# Interface mutations in a minibinder against a DUF2693 domain-containing protein

A strand tryptophan, followed directly by an arginine, marked the binding site on the target, a DUF2693 domain-containing protein from a Flavobacteriales bacterium. A 91-residue minibinder was mutated against this surface. All structures were computer models, and all effects on binding were predicted from them rather than measured.

Target sequence: MNLVKETVAQMKGIPEEKELVEALQKAIFEITFNKLDGEERIMTCTKITDMIPEESRPKTDKKAKEGTVTVWDINAKGWRSFRYDRVTKAVPCIF

Starting binder sequence: MRELLAEFDTVDDMGNDARLYIYRERKPDGREVLAIEIRSFINGGEYPGAPREFPLVDLSTPEGRRKLRELLEDFKSVRERVLEVADEALQ

The predicted pose of the binder on its target:
């Protein structure tokens, strides 16, 4: 079985939650989402372990709440958790 | 080498509980910085951020203040208190 690597949803939209979480483990993303106060936020983030300072890697391994994504915010140098259903754009960063 | 100046409970702009720590740190070359560290509490776990450093000499300039205020946009409930600590450190 050889699936055509059609990325229609990925080219035009936001990856499904599981796909986004897996992709964040392999790449840096620019994620746009709506905050609870209505403001739009753009965040450059990743789950790539090697990009997270050793001292900042989680001390406990808690399972993420379904519907939320926990990421390392590269510019803020800190952790953020956001709701997947508030994401309006997710673009991998090309370095 | 680093002295804790203040710590505050806060909530970030995404609704995550956090604790913000402000240290004064003297670097080996004699420079002094404010180091701001944030620990986020997510799903019952503790997620330590990396320190953000603000050289004290920069904090007396408009550009240095802007950088500190940029960080504090994510922690608005303690923004003015953190700025007050920075002012006290410059005196």
């Amino acid at each position: 079985m050889n699936l055509v690597k059609e990325t229609v949803a990925q080219m035009k939209g936001i990856p499904e939650e599981k796909e986004l979480v897996e992709a964040l483990q392999k790449a840096i993303f620019e994620i746009t989402f709506n905050k609870l106060d209505g403001e739009e936020r753009i965040m450059t983030c990743t789950k790539i372990t090697d990009m997270i300072p050793e001292e900042s890697r989680p001390k406990t391994d808690k399972k993420a709440k379904e519907g939320t994504v926990t990421v390392w915010d590269i510019n803020a140098k800190g952790w953020r958790s956001f709701r997947y259903d508030r994401v309006t754009k997710a673009v991998p960063c090309i370095f | 080498m680093r002295e804790l100046l203040a710590e505050f409970d806060t909530v970030d702009d995404m609704g995550n509980d956090a604790r913000l720590y402000i240290y004064r740190e003297r670097k080996p070359d004699g420079r002094e910085v404010l180091a701001i560290e944030i620990r986020s509490f997510i799903n019952g776990g503790e997620y330590p951020g990396a320190p953000r450093e603000f050289p004290l000499v920069d904090l007396s300039t408009p550009e240095g203040r802007r950088k500190l205020r940029e960080l504090l946009e994510d922690f608005k409930s303690v923004r003015e208190r953190v700025l007050e600590v920075a002012d006290e450190a410059l005196q």

In the starting model, binder Tyr47 rested against that tryptophan, Trp79, and against target Pro58 and Thr70. Binder Asp13 and Asp74 formed salt bridges within a basic patch comprising target Lys35, Arg41 and Arg80. Each round was compared with the baseline, the best design up to that point.

## The third and fourth binder strands and nearby loops

In round 1, the proline 48 to arginine mutant looked like an improvement in predicted binding. On the binder's fourth strand, Pro48 had leaned on target Ser56 and hydrogen-bonded to it through its backbone. Arg48 kept that bond and added a backbone bond to target Trp79, while binder Asp13 exchanged target Lys35 for Arg80. The added bond may have helped, although the role of the arginine side chain was unclear. This mutant became the baseline.

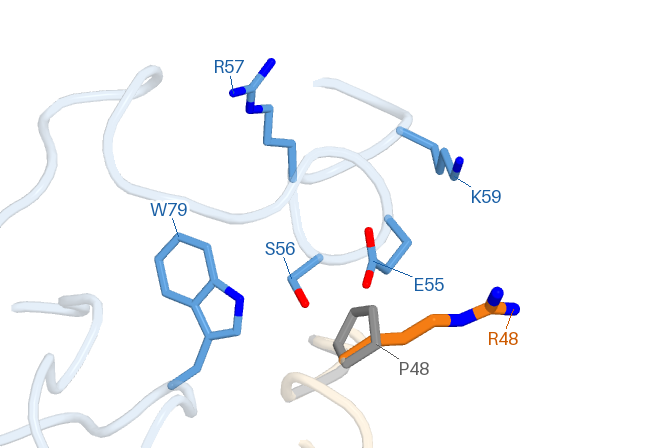
Proline 48 to arginine near target Ser56 and Trp79, with the old side chain gray, the new one orange and target residues blue. These views use one predicted model apiece and draw its polar contacts as dashes; the text goes by what most predictions agree on, which may be fewer bonds.

Round 2 indicated that if isoleucine 42 were changed to proline, binding would probably be severely compromised. Ile42, on the third strand, had lain against target Thr70, Trp79, Arg80 and Ser81, whereas the mutant could not be placed reliably. Losing a branched side chain well suited to a strand may have disturbed both packing and backbone shape.

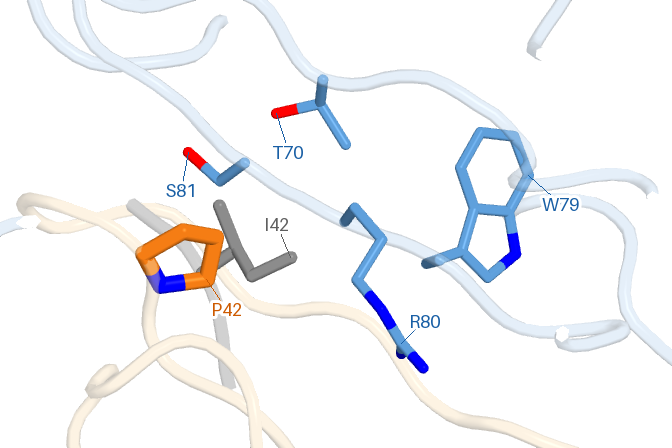
Isoleucine 42 to proline beside target Thr70, Trp79, Arg80 and Ser81.

Engineered into the baseline in round 3, aspartate 13 to glutamine and isoleucine 42 to tyrosine greatly loosened predicted binding. No credible complex emerged. Neutral glutamine could not reproduce the salt bridges from loop residue Asp13 to target Arg41 and Arg80, and tyrosine may have fitted poorly beside target Trp79, but the effects were not separated.

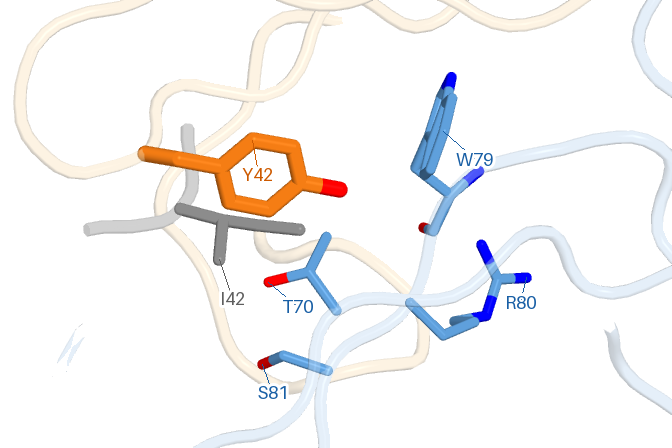
Isoleucine 42 to tyrosine, overlaid on the earlier pose, with target Trp79 and Ser81.

As far as predicted binding went, aspartate 13 to histidine with alanine 50 to leucine was detrimental in round 4. His13 gave up the salt bridges for contacts that included target Phe33, Lys35 and Arg80. In another loop, Leu50 kept alanine's backbone bond to target Lys77 but met Pro53 and Glu55 in place of Ser56 and Trp72. Either the lost charge or the altered packing could have been responsible.

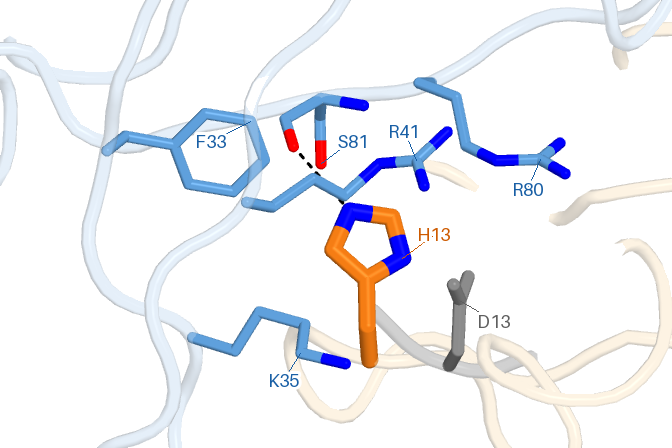
Aspartate 13 to histidine among target Phe33, Lys35, Arg41 and Arg80.

## The segment facing target Ser56, Lys62 and Lys77

Round 5 modeled glycine 49 to alanine, which appeared to impair binding severely. The backbone of this loop glycine had hydrogen-bonded to target Ser56, and the mutant had no dependable bound arrangement. The loop may have lacked room for even a methyl group, or needed backbone angles that only glycine adopts easily.

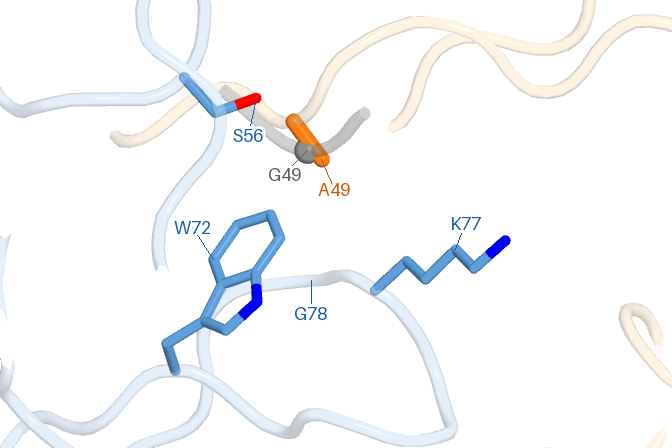
Glycine 49 to alanine near target Ser56, Trp72, Lys77 and Gly78.

The glutamate 46 to arginine variant of round 6 was predicted to bind far less tightly than the baseline. Glu46, on the fourth strand, had bonded through its backbone to target Lys62, and the variant's position on the target was uncertain. A positive charge near target Lys62 and Lys63 was plausibly repulsive, although the glutamate had shown no salt bridge.

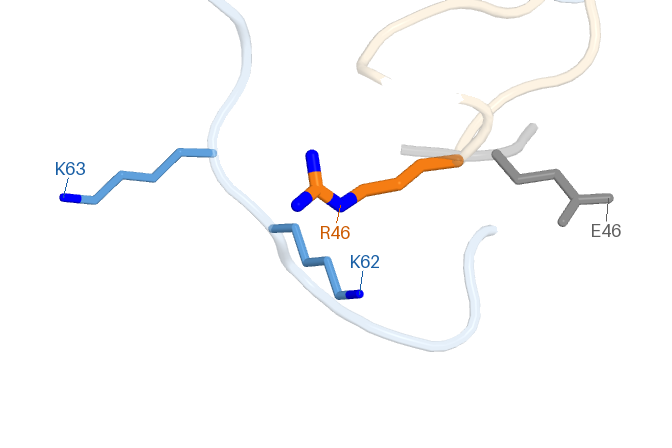
Glutamate 46 to arginine beside target Lys62 and Lys63.

In round 7, the mutant combining alanine 50 to isoleucine and arginine 52 to lysine looked like a large step backward in the predictions. Ala50 had touched target Trp72 and made backbone bonds to Ser56 and Lys77, while Arg52, on the fifth strand, lay against the same lysine. The mutant did not dock convincingly. Isoleucine may have crowded the loop, but a cost at position 52 could not be excluded.

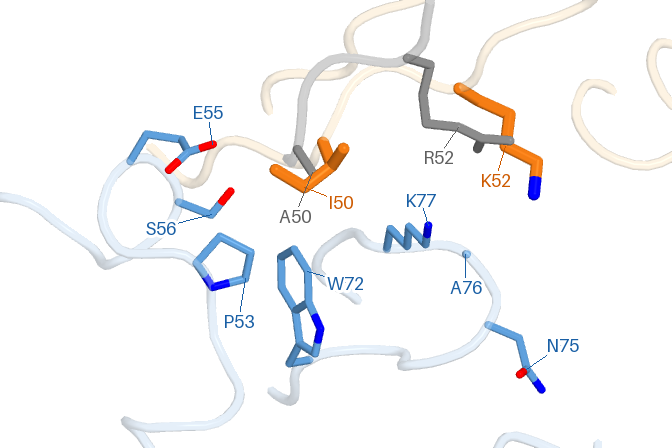
Alanine 50 to isoleucine and arginine 52 to lysine, with target Ser56, Trp72 and Lys77.

If tyrosine 47 were changed to asparagine, round 8 suggested, binding would probably be much weaker. The ring had extended from the fourth strand onto target Lys62, Thr70 and Trp79, and without it no reliable complex was obtained. A short polar side chain presumably could not cover that surface.

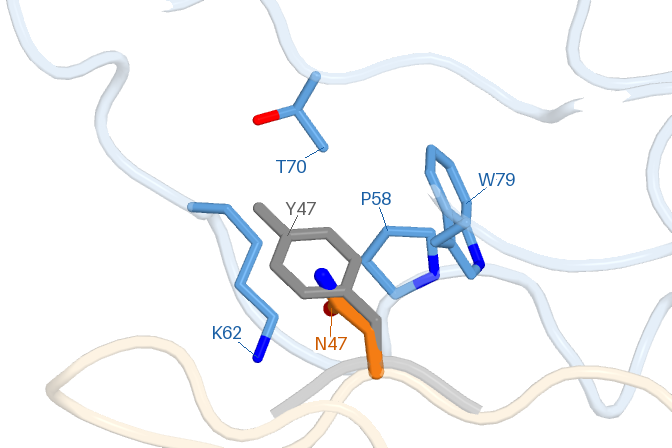
Tyrosine 47 to asparagine, overlaid on the earlier pose, with target Lys62, Thr70 and Trp79.

Introduced together in round 9, asparagine 16 to valine and glycine 49 to alanine sharply weakened computed binding. The binder's placement was unresolved. Valine lacked the polar group of Asn16, which had hydrogen-bonded from the second strand to target Ser81. However, Ala49, facing target Ser56, had been very damaging alone, so the effect of valine remained unknown.

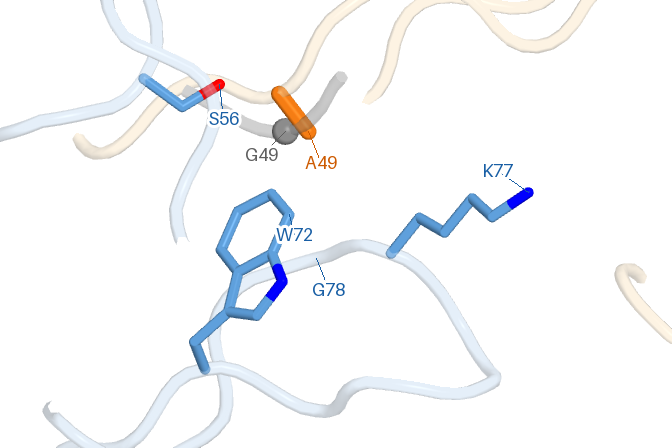
Glycine 49 to alanine with target Ser56, Trp72, Lys77 and Gly78.

## The target's basic patch and flanking loops

For predicted binding, methionine 14 to glutamate in round 10 was strongly beneficial. Loop residue Met14 had rested on target Phe33 and Arg80, whereas Glu14 only grazed its surroundings, including target Phe33, Lys35 and Arg41. Binder Asp13 and Asp74 regained salt bridges to target Lys35 and Arg41, respectively, although binder Ile42 lost some packing. Negative charge probably suited this basic region better than hydrophobic contact did. Glu14 joined Arg48 in the baseline.

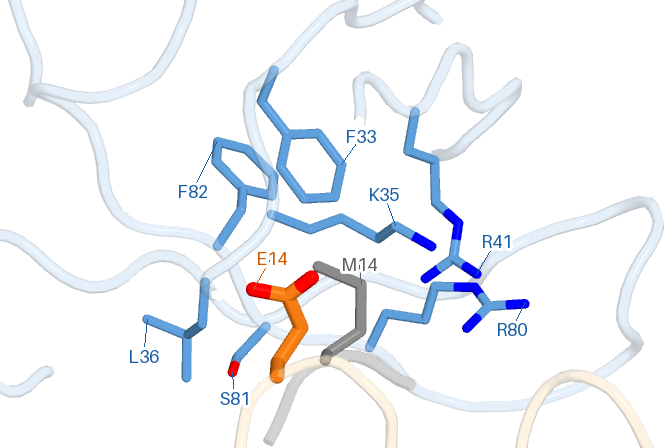
Methionine 14 to glutamate among target Phe33, Lys35, Arg41 and Arg80.

The mutation modeled in round 11 was arginine 48 to tyrosine, and it appeared to impair binding greatly. Arg48 had made backbone bonds to target Ser56 and Trp79, while the mutant found no well-defined position. Tyrosine has the same backbone groups, so these contacts did not explain the loss.

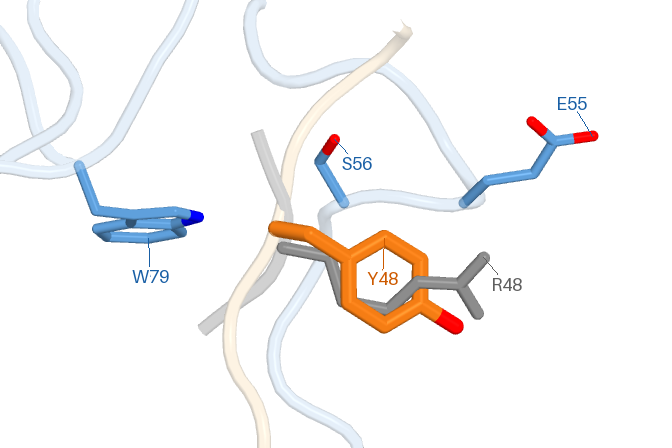
Arginine 48 to tyrosine, overlaid on the earlier pose, with target Glu55, Ser56 and Trp79.

In round 12, the variant carrying asparagine 16 to aspartate and alanine 50 to arginine was expected to bind less tightly than the baseline. The hydrogen bonds to target Ser81 and Lys77 survived, and Arg50 reached target Pro53 and Glu55, as leucine had. However, binder Arg52 lost its hold on target Ala76 and Lys77, and binder Asp13 lost its bridge to target Arg41. Bulk at position 50 may have shifted the interface, though neither mutation was tested alone.

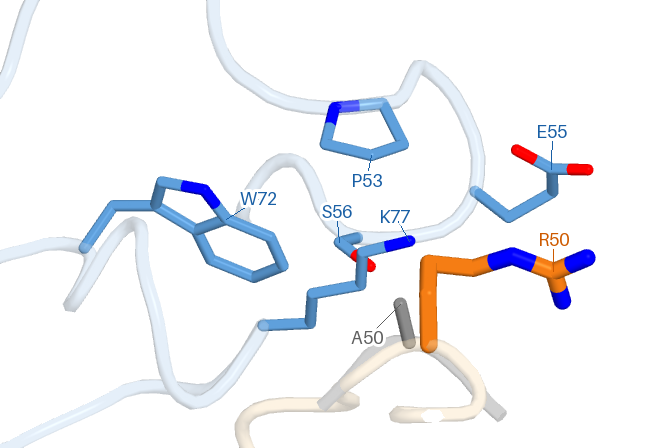
Alanine 50 to arginine near target Pro53, Glu55, Trp72 and Lys77.

The asparagine 43 to aspartate mutant of round 13 looked essentially unchanged in predicted binding. Loop residue Asn43 had contacted target Lys65. Aspartate kept that contact, bonded to the lysine's backbone and also touched target Ala64. These additions brought no evident advantage, and the mutation was not retained.

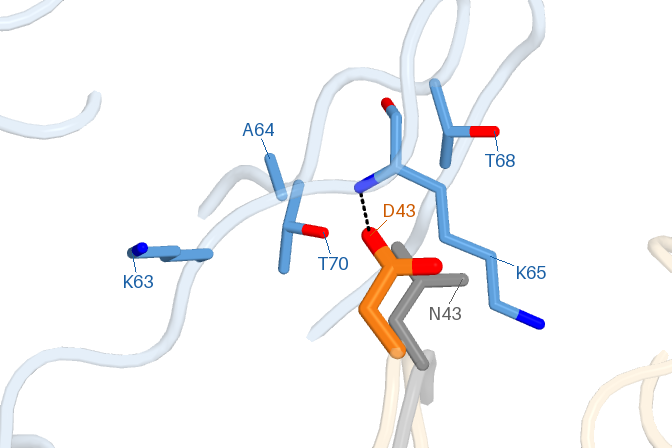
Asparagine 43 to aspartate beside target Ala64 and Lys65.

Were glutamate 14 changed to arginine, as in round 14, binding would probably be badly compromised. Glu14 had lain near target Lys35 and Arg41, and reversing its charge left no trustworthy complex. The order of preference, glutamate over methionine and arginine, supported an electrostatic interpretation.

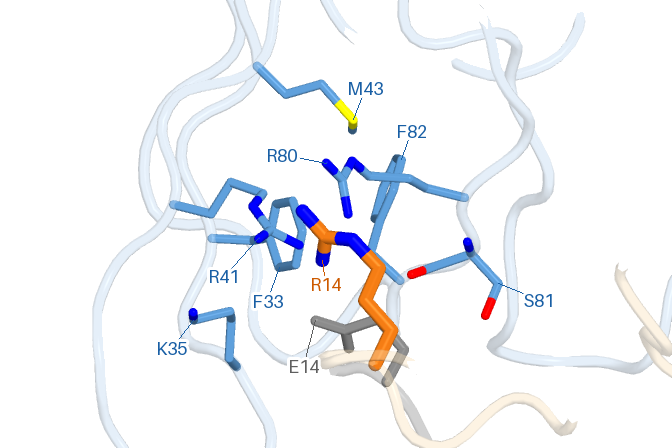
Glutamate 14 to arginine, overlaid on the earlier pose, with target Lys35, Arg41 and Arg80.

## The surface around target Trp79

Built into the baseline in round 15, serine 40 to valine and glycine 45 to glutamine tightened predicted binding. On the third strand, Val40 only brushed target Trp79, as serine had. On the fourth, Gln45 settled against target Lys62, which glycine had scarcely reached. That contact may have helped, as may the greater strand preference of both new residues. Their contributions were not isolated, and both were carried forward.

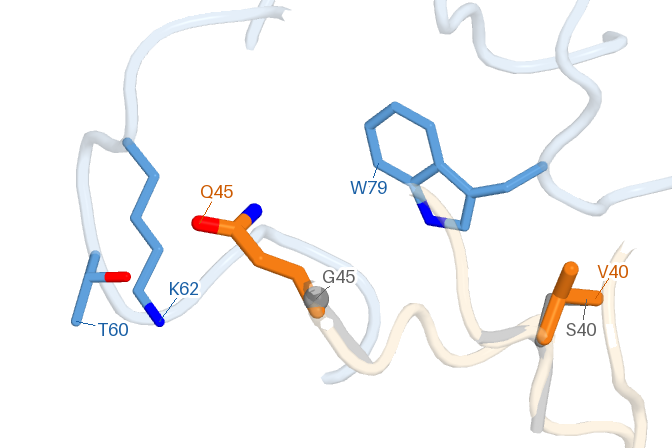
Serine 40 to valine and glycine 45 to glutamine, with target Thr60, Lys62 and Trp79.

In terms of computed binding, tyrosine 47 to glutamate in round 16 was highly detrimental. Tyr47 had covered target Pro58, Thr70 and Trp79, and the mutant could not be positioned with confidence. As with asparagine, loss of the aromatic ring from a largely nonpolar contact was the likely cause.

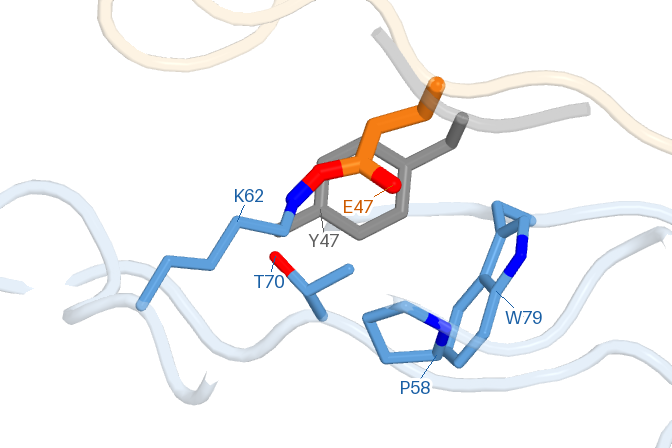
Tyrosine 47 to glutamate among target Pro58, Lys62, Thr70 and Trp79.

Modeled in round 17 were arginine 52 to methionine and valine 57 to phenylalanine, which together appeared to impair binding. Met52 still lay against target Lys77 but lacked arginine's hydrogen bond to the backbone of target Ala76. Position 57, in the binder's first helix, made no persistent target contact in either form. The cost could have come from the lost bond or from a change within the binder.

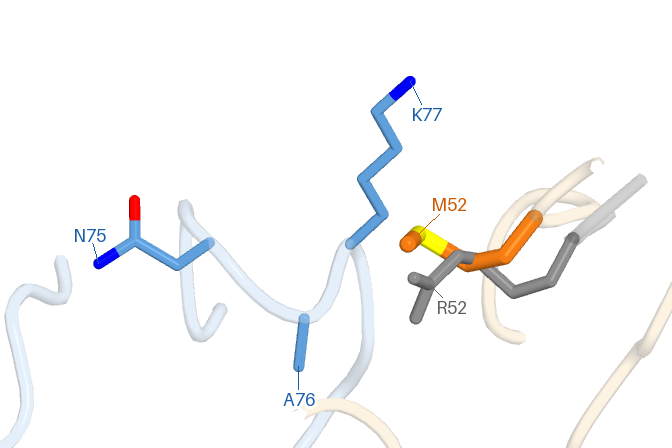
Arginine 52 to methionine beside target Asn75, Ala76 and Lys77.

The glycine 49 to leucine variant of round 18 was predicted to bind much less tightly than the baseline. Gly49 had only skimmed target Ser56, Trp72 and Lys77 through Trp79, yet with leucine no convincing binding mode remained. Like the alanine result, this suggested a constraint on space or backbone shape.

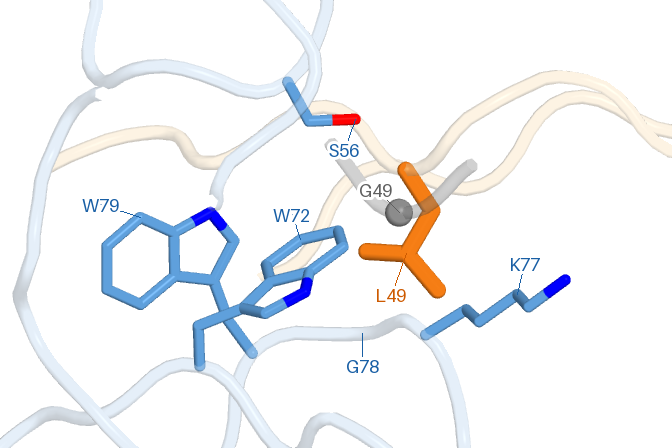
Glycine 49 to leucine near target Ser56, Trp72, Gly78 and Trp79.

## The interface as a whole

The best design was the baseline established in round 15. It combined methionine 14 to glutamate, serine 40 to valine, glycine 45 to glutamine and proline 48 to arginine. Its predicted binding was far better than that of the starting design, and its interface was modeled with confidence.

Final binder sequence: MRELLAEFDTVDDEGNDARLYIYRERKPDGREVLAIEIRVFINGQEYRGAPREFPLVDLSTPEGRRKLRELLEDFKSVRERVLEVADEALQ

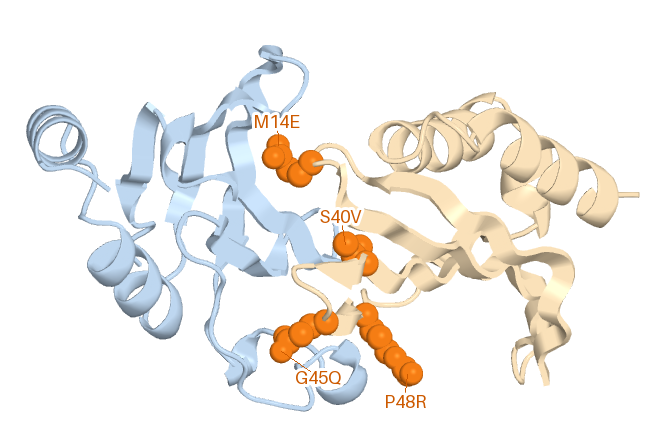
The final complex, with the target pale blue, the binder pale orange and side chains that differ from the start as orange spheres.

The predictions favored acidic binder residues opposite the target's basic patch. In the final model, Asp13 paired with target Lys35 and Arg41, and Asp74 with target Arg41 and Arg80. Glu14, only loosely engaged when first introduced, here formed a salt bridge with target Arg86 and bonded to the backbone of target Leu36.

Along the binder's strands, the favored residues were aromatic Tyr47 against target Trp79, branched Ile42 and hydrogen-bonding Asn16 at target Ser81, Arg48 near target Ser56, and Val40 together with Gln45. The loop near target Trp72 fared best with small residues, Gly49 and Ala50, followed by Arg52 reaching the target backbone. Evidence for positions 13, 16, 40, 45, 50 and 52 came only from paired mutations, and Asp74 was never varied.

Binder position 43 tolerated either asparagine or aspartate. Elsewhere, the predictions argued against arginine at 14 or 46, proline at 42, smaller polar or acidic residues at 47, tyrosine at 48, even a small side chain at 49 and, less certainly, added bulk at 50.